# Designing a nanobody against the PABC domain of poly(A)-binding protein

The target is the PABC domain of the cytoplasmic and nuclear polyadenylate-binding protein of Neurospora crassa.

Target sequence: GSFLQAQLATTQDPQAQKQIIGENLFPKIQAIQPALAGKITGMLLEMDNAELINLFEDDNALNVKVQEALAVYDEYLK

Starting nanobody, numbered sequentially: ELQLVESGGGLVQAGGSLTVSCAASGRTLSNYNMGWSRQAPGKERELVAVITMFGSTSYADTVKGRFTISRDNAKNTLYLQMNSLKPEDTAMYYCAAEDATDVDVTYWGQGTQVTVSG

Backbone model:
């Protein structure tokens, strides 16, 4: 937790904050979905930053969102 | 178990430079976000620099442009290059590691003293 807050304090630009959040979310997403971590992280980053920070702090909620994103990705490939 | 040992602290004149190092053992640093914190007497511990497992860096405003954090995963070592040192930089400097997959777990070293004389 505290490292993310320190990193976000370095900028108020929401897009710069998304990059910081994405770098912190990626390893957690990769542990859930190794093959598609980059794609799923990119899909989730379209969410509001406040919601993304909540996902970072709640592993169960993150897993749910990763499964939802994976289902969307699978439908797209049909 | 991850263990962190800082070194390289010492006495330096204001305006001078110093590099402190943090050697890790027990686990590799590749899955950790790393940071340097400092604590001056009577003050709260302050996180002054962070480097993610992907190499992105962030700095407290008080050290921006003067301090550089870096990591060498092959040597399992974290560095802090401190330039243009001021007496206000005098503190015990601690290495910190945050498990990137479980951010509730933070490991700390025992610290290395940096003293900047005016």
């Amino acid at each position: 937790g505290s490292f993310l807050q320190a990193q976000l304090a370095t900028t108020q630009d929401p897009q710069a904050q998304k990059q910081i959040i994405g770098e912190n979310l990626f390893p957690k997403i990769q542990a859930i979905q190794p093959a598609l971590a980059g794609k799923i992280t990119g899909m989730l980053l379209e969410m509001d930053n406040a919601e993304l920070i909540n996902l970072f702090e709640d592993d169960n909620a993150l897993n749910v969102k990763v499964q939802e994103a994976l289902a969307v990705y699978d439908e797209y490939l049909k | 178990e991850l263990q962190l040992v800082e070194s390289g602290g010492g006495l330096v004149q204001a305006g001078g430079s110093l590099t402190v190092s943090c050697a890790a053992s027990g686990r590799t640093l590749s899955n950790y976000n790393m940071g340097w914190s400092r604590q001056a007497p009577g003050k709260e511990r302050e996180l002054v620099a962070v480097i993610t497992m992907f190499g992105s860096t962030s700095y407290a405003d008080t050290v921006k442009g003067r301090f550089t954090i870096s990591r060498d995963n092959a040597k399992n070592t974290l560095y802090l290059q401190m330039n243009s040192l001021k007496p206000e930089d005098t503190a015990m400097y601690y290495c910190a590691a945050e498990d990137a997959t479980d951010v509730d777990v933070t490991y700390w070293g025992q610290g290395t003293q940096v003293t900047v004389s005016g």

All structures and mutational effects here come from a structure prediction model, and none is measured.

## 1. T101→V

In the starting design, our first reference, CDR3 residue T101 rests on target P27. So here's the deal with the T101→V variant: it is predicted to bind better. Valine keeps P27, adds target A31 and makes a backbone hydrogen bond to target K28. A methyl probably suits this nonpolar patch better than a hydroxyl does. This becomes the reference.

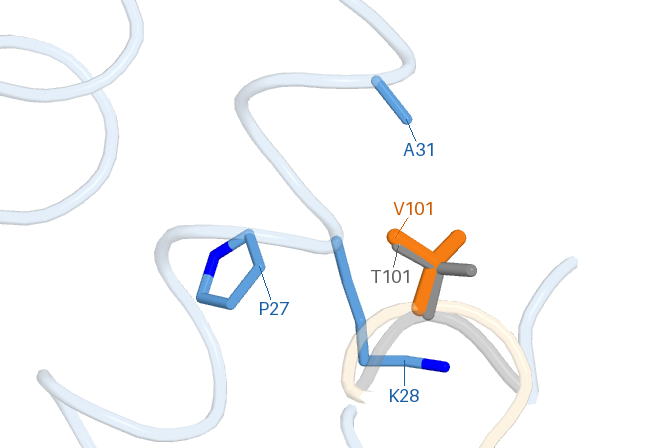
T101→V beside target P27, K28 and A31, with the old side chain gray, the new one orange and target residues blue. Dashes in these pictures mark polar contacts in a single prediction; the discussion ignores those that don't recur across predictions.

## 2. A100→L/V101→W

Binder A100 and V101 both lie against target P27, with V101 also reaching K28 and A31. After A100→L/V101→W, predicted affinity is far lower. The model cannot place the nanobody reliably, so there are no contacts to interpret. The two larger side chains may simply crowd the target helix.

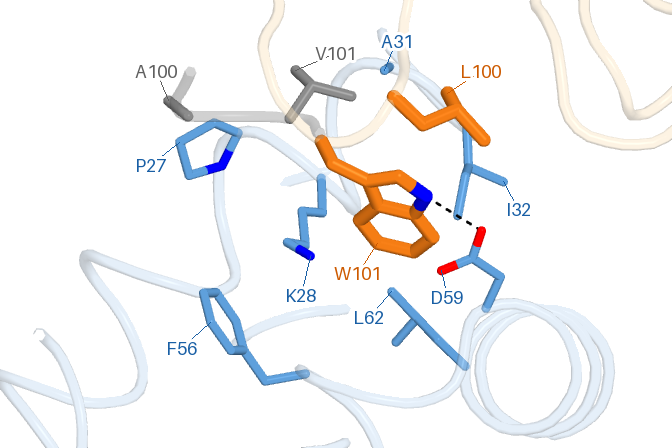
A100→L/V101→W with target residues including P27, K28, A31 and F56.

## 3. N33→H/V103→T

N33 in CDR1 touches target F3 and hydrogen-bonds to N24, while V103 in CDR3 leans on target F56. Given N33→H/V103→T, the model expects improved binding. Histidine keeps F3 but loses the N24 bond. Threonine keeps F56, packs and hydrogen-bonds with target K28, and pairs its backbone with that of target G1. The added hydroxyl looks useful, though this variant alone cannot divide the credit. Both mutations enter the reference.

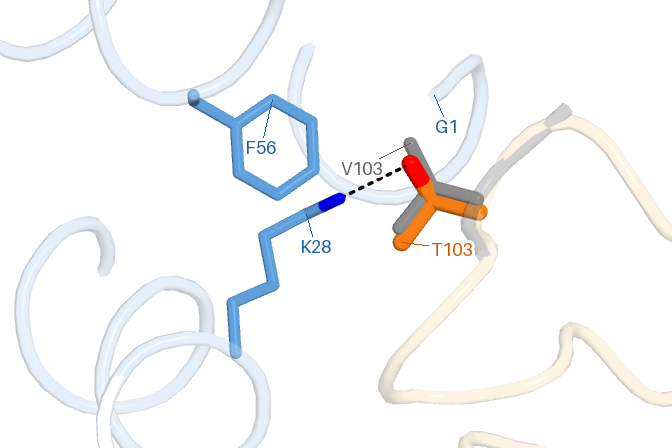
V103→T with target G1, K28 and F56.

## 4. H33→N

Binder H33 sits against target F3. Once the reversion H33→N is in the sequence, predicted affinity is slightly lower. Asparagine still meets F3, but binder E98 loses its hydrogen bond to the target G1 backbone. Histidine stays, and its small advantage suggests that T103 supplies much of the previous gain.

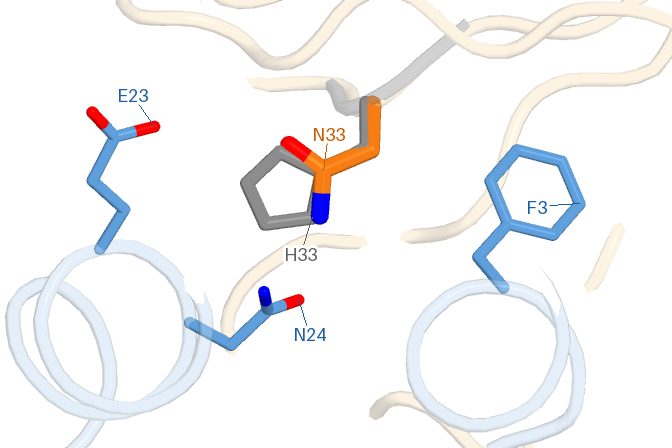
H33→N with target F3, E23 and N24.

## 5. M53→L/T103→V

M53 in CDR2 covers target P27, and binder T103 engages target G1, K28 and F56. Introducing M53→L/T103→V decreases the computed affinity. Leucine only grazes target E23 and P27, valine loses K28, and binder F54 comes off P27. Either leucine's shorter reach or the missing hydroxyl could be responsible.

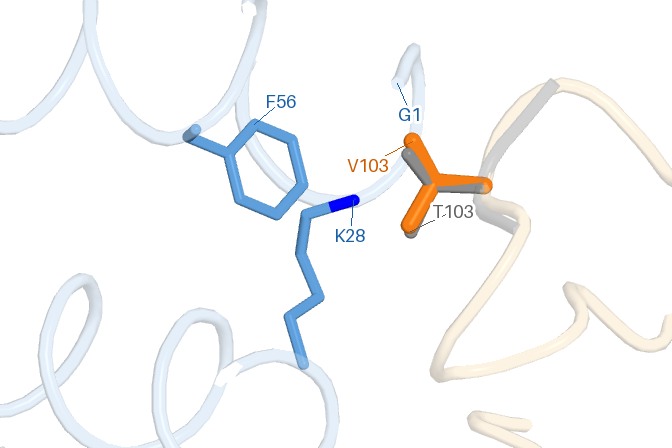
T103→V with target G1, K28 and F56.

## 6. E98→I

E98 in CDR3 lies against target F3 and hydrogen-bonds to the backbone of G1 and F3. Carrying E98→I, the binder forms a far weaker predicted interaction than the reference does. Isoleucine still touches F3, but both bonds go and other contacts shift, with framework L47 leaving F3. The likely cause is that a hydrocarbon cannot satisfy the exposed backbone at the target's N-terminus.

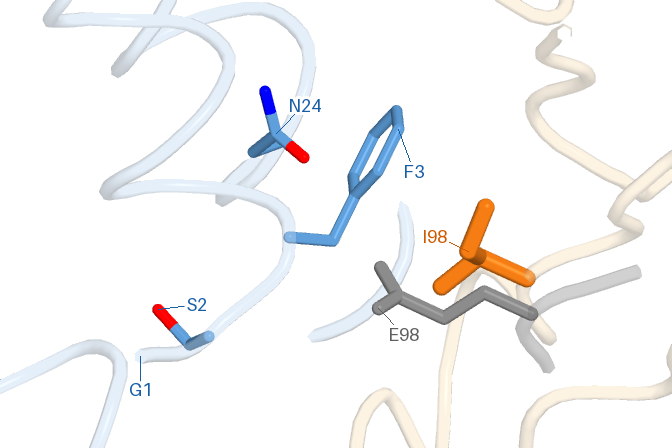
E98→I with target G1, S2, F3 and N24.

## 7. M34→L

M34 in CDR1 only brushes target F3. Here's the deal with M34→L: predicted binding is about the same. Leucine is just as peripheral, as expected at a position that usually faces the nanobody core. A new hydrogen bond from binder S56 to target Q19 brings no evident benefit, and the reference keeps methionine.

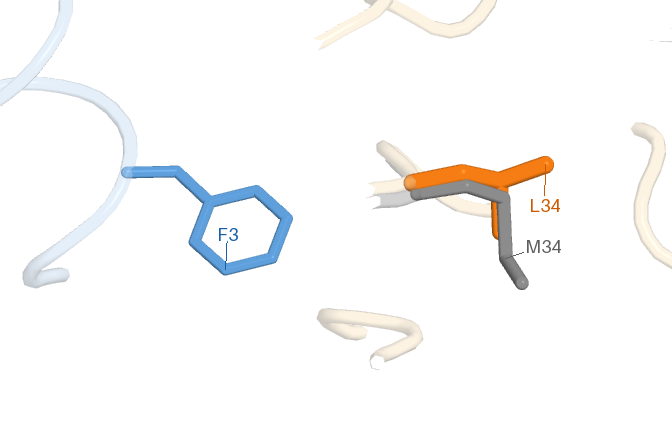
M34→L with target F3.

## 8. T103→G

Binder T103 contacts target K28 and F56 and pairs with the G1 backbone. After T103→G, the modelled affinity is much lower. Only the backbone bond survives, which argues that the value of this position lies in its side-chain contacts, perhaps along with some restraint on the loop.

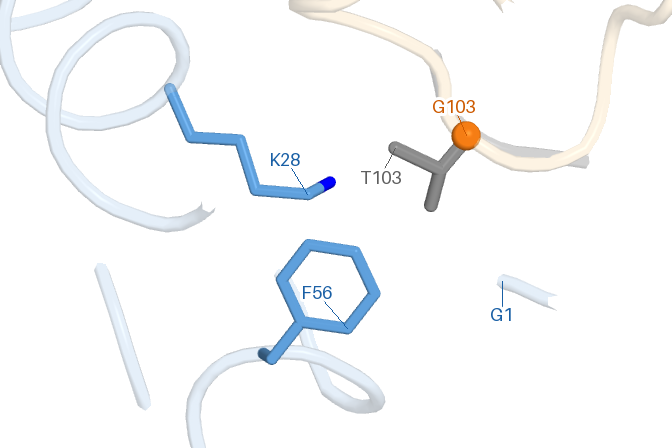
T103→G with target G1, K28 and F56.

## 9. H33→G

The partner of binder H33 is target F3. Given H33→G, the model expects diminished binding. Glycine hardly reaches F3, and binder F54 loses target P27. Binder E98 picks up contacts with target G1 and S2, but these apparently cannot make up for the missing ring.

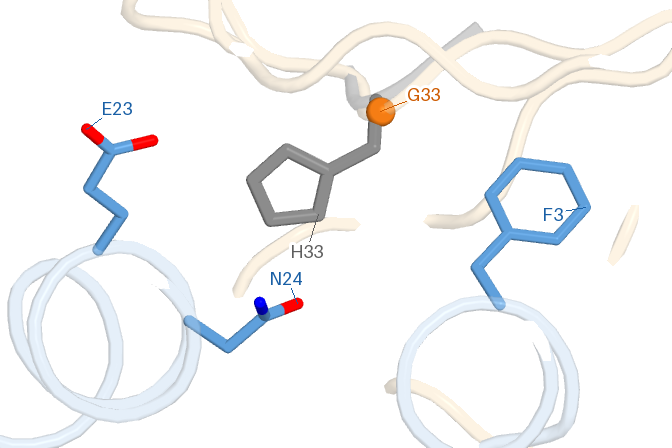
H33→G with target F3, E23 and N24.

## 10. V50→Q/E98→N

V50 in CDR2 sits against target F3 and Q7, while binder E98 holds target G1 and F3. Once V50→Q/E98→N is in the sequence, predicted affinity is far lower. No dependable binding geometry emerges. Disturbing two neighbors of F3 may undo that part of the site, but their effects cannot be separated.

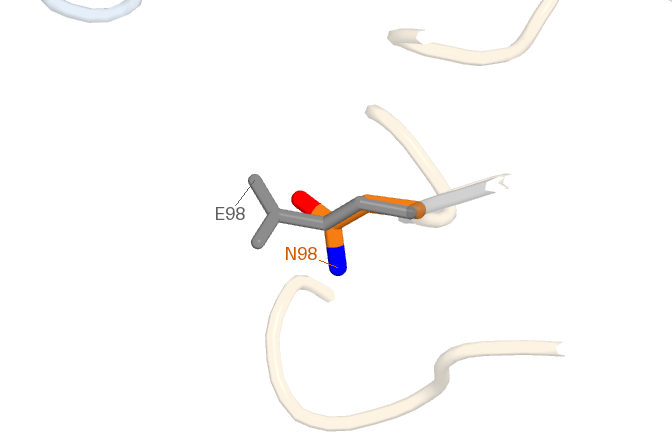
E98→N with the old binder laid onto the new pose and no target residue close enough to draw.

## 11. V50→N

Binder V50 offers target F3 and Q7 a small nonpolar surface. Introducing V50→N decreases predicted affinity. Asparagine stays on Q7 and adds a hydrogen bond to it, but gives up F3, while binder F54 loses target P27. The polar bond seems a poor trade for burying the phenyl ring.

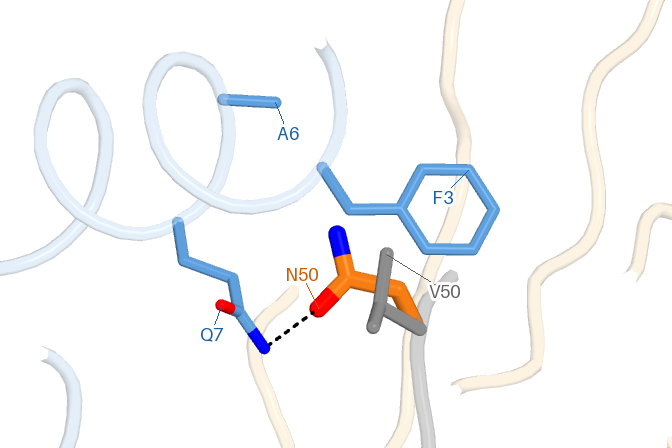
V50→N with target F3, A6 and Q7.

## 12. V101→W

Binder V101 fits against target P27 and A31, its backbone bonded to K28. Carrying V101→W, the binder makes a much weaker modelled interaction than the reference does. Tryptophan keeps P27 and A31 and exchanges the K28 bond for one to the P27 backbone. Binder E98 and T103 lose their bonds to target G1, and T103 its packing against K28. The indole probably displaces CDR3, at a cost that new contacts with target S2 and T10 do not repay.

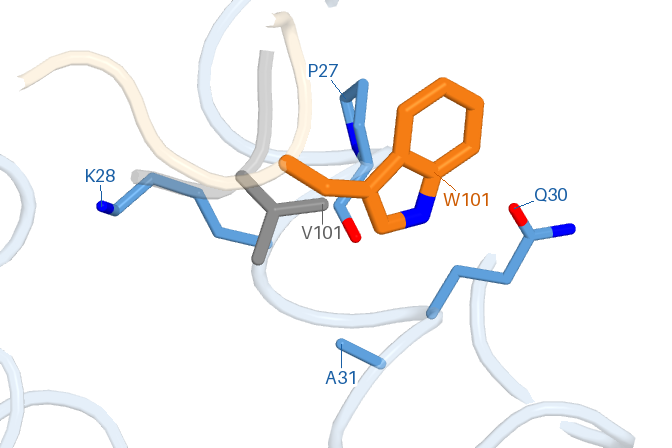
V101→W with target P27, K28, Q30 and A31.

## 13. T103→D

Binder T103 hydrogen-bonds to target K28 and G1 and touches F56. Here's the deal with T103→D: it is expected to bind about as well as the reference. Aspartate keeps F56, forms a salt bridge with K28 and bonds further to G1, while binder F54 loses target P27. The cost of desolvating a charge may cancel the gains. Threonine stays.

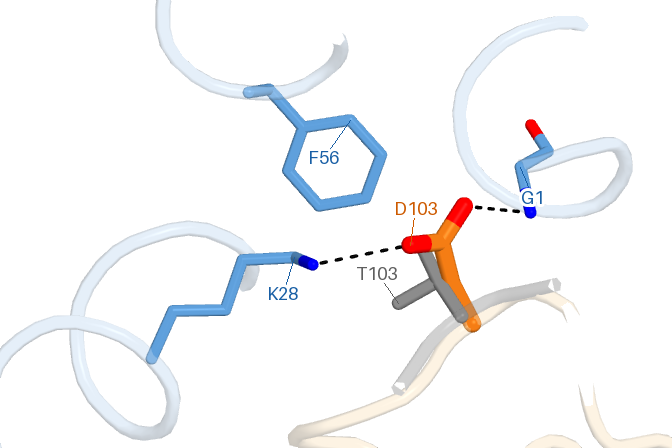
T103→D with target G1, K28 and F56.

## 14. S58→Y

S58 in CDR2 touches only target Q7. After S58→Y, predicted affinity is higher. Tyrosine keeps Q7, reaches target I20 and hydrogen-bonds to target E23, against which binder T52 now also packs. The ring seems to span a gap that serine leaves open, delivering its hydroxyl to the carboxylate. This becomes the reference.

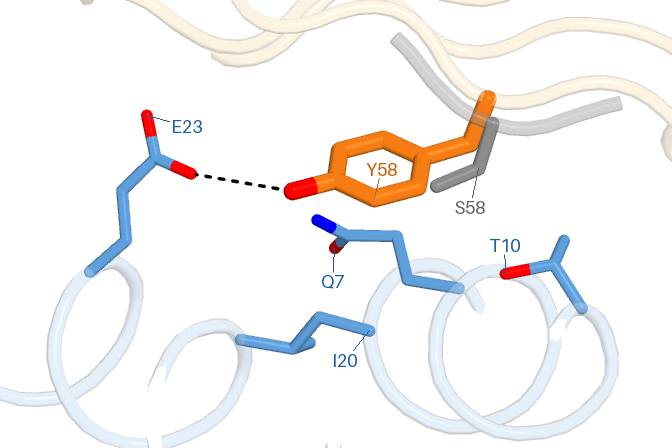
S58→Y with target Q7, T10, I20 and E23.

## 15. M34→L/T103→Y

In this reference, binder M34 skims target F3, and binder T103 engages target K28 and F56. Given M34→L/T103→Y, the model expects greatly diminished binding. Tyrosine contacts target G1, F56 and E57 but abandons K28. Binder T52 also loses target E23, and binder V101 loses target A31. Leucine remains peripheral and is neutral alone in variant 7, so the bulky tyrosine is the likelier cause.

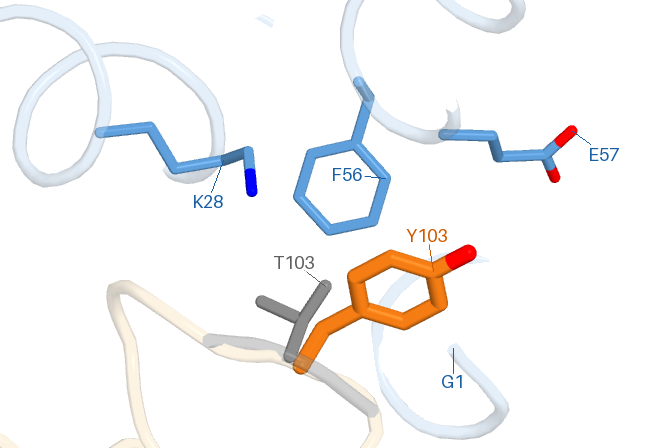
T103→Y with target G1, K28, F56 and E57.

## 16. H33→L

Binder H33 still lies against target F3. Once H33→L is in the sequence, computed affinity is lower. Leucine touches F3 too, but binder T52 and F54 both lose target E23. Taken with the asparagine and glycine results, this suggests that a flat, polar side chain fits best here.

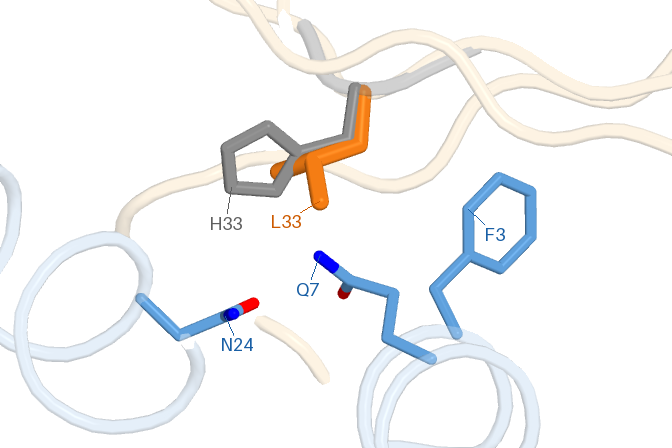
H33→L with target F3, Q7 and N24.

## The final design and what the target wants

The best design is variant 14, carrying N33→H/S58→Y/T101→V/V103→T. Its interface is modelled with confidence, and it is predicted to bind far better than the start.

Final sequence: ELQLVESGGGLVQAGGSLTVSCAASGRTLSNYHMGWSRQAPGKERELVAVITMFGSTYYADTVKGRFTISRDNAKNTLYLQMNSLKPEDTAMYYCAAEDAVDTDVTYWGQGTQVTVSG

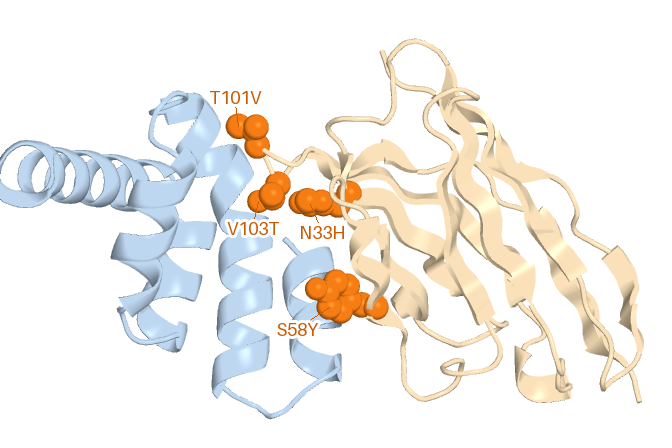
The final complex, with the target pale blue, the binder pale orange and side chains that differ from the start as orange spheres.

The predictions favor enclosing target F3 with binder H33, L47, V50, A96 and E98. Among the residues tried, they prefer histidine at 33, nonpolar valine at 50 and glutamate at 98, although the glutamate's backbone bonds are absent from the final model. At target E23, they favor hydrogen bonds from binder T52, S56 and Y58, with the tyrosine also covering target Q7 and I20.

Binder M53, F54, A100 and V101 give target P27 a nonpolar cover, and position 101 does best with a compact hydrophobe. Position 103 favors a short polar side chain, threonine or aspartate, that bonds to target K28 while touching F56. The predictions argue against large aromatics at binder 101 and probably 103, glycine at 33 or 103, and aliphatic replacements at 33 or 98.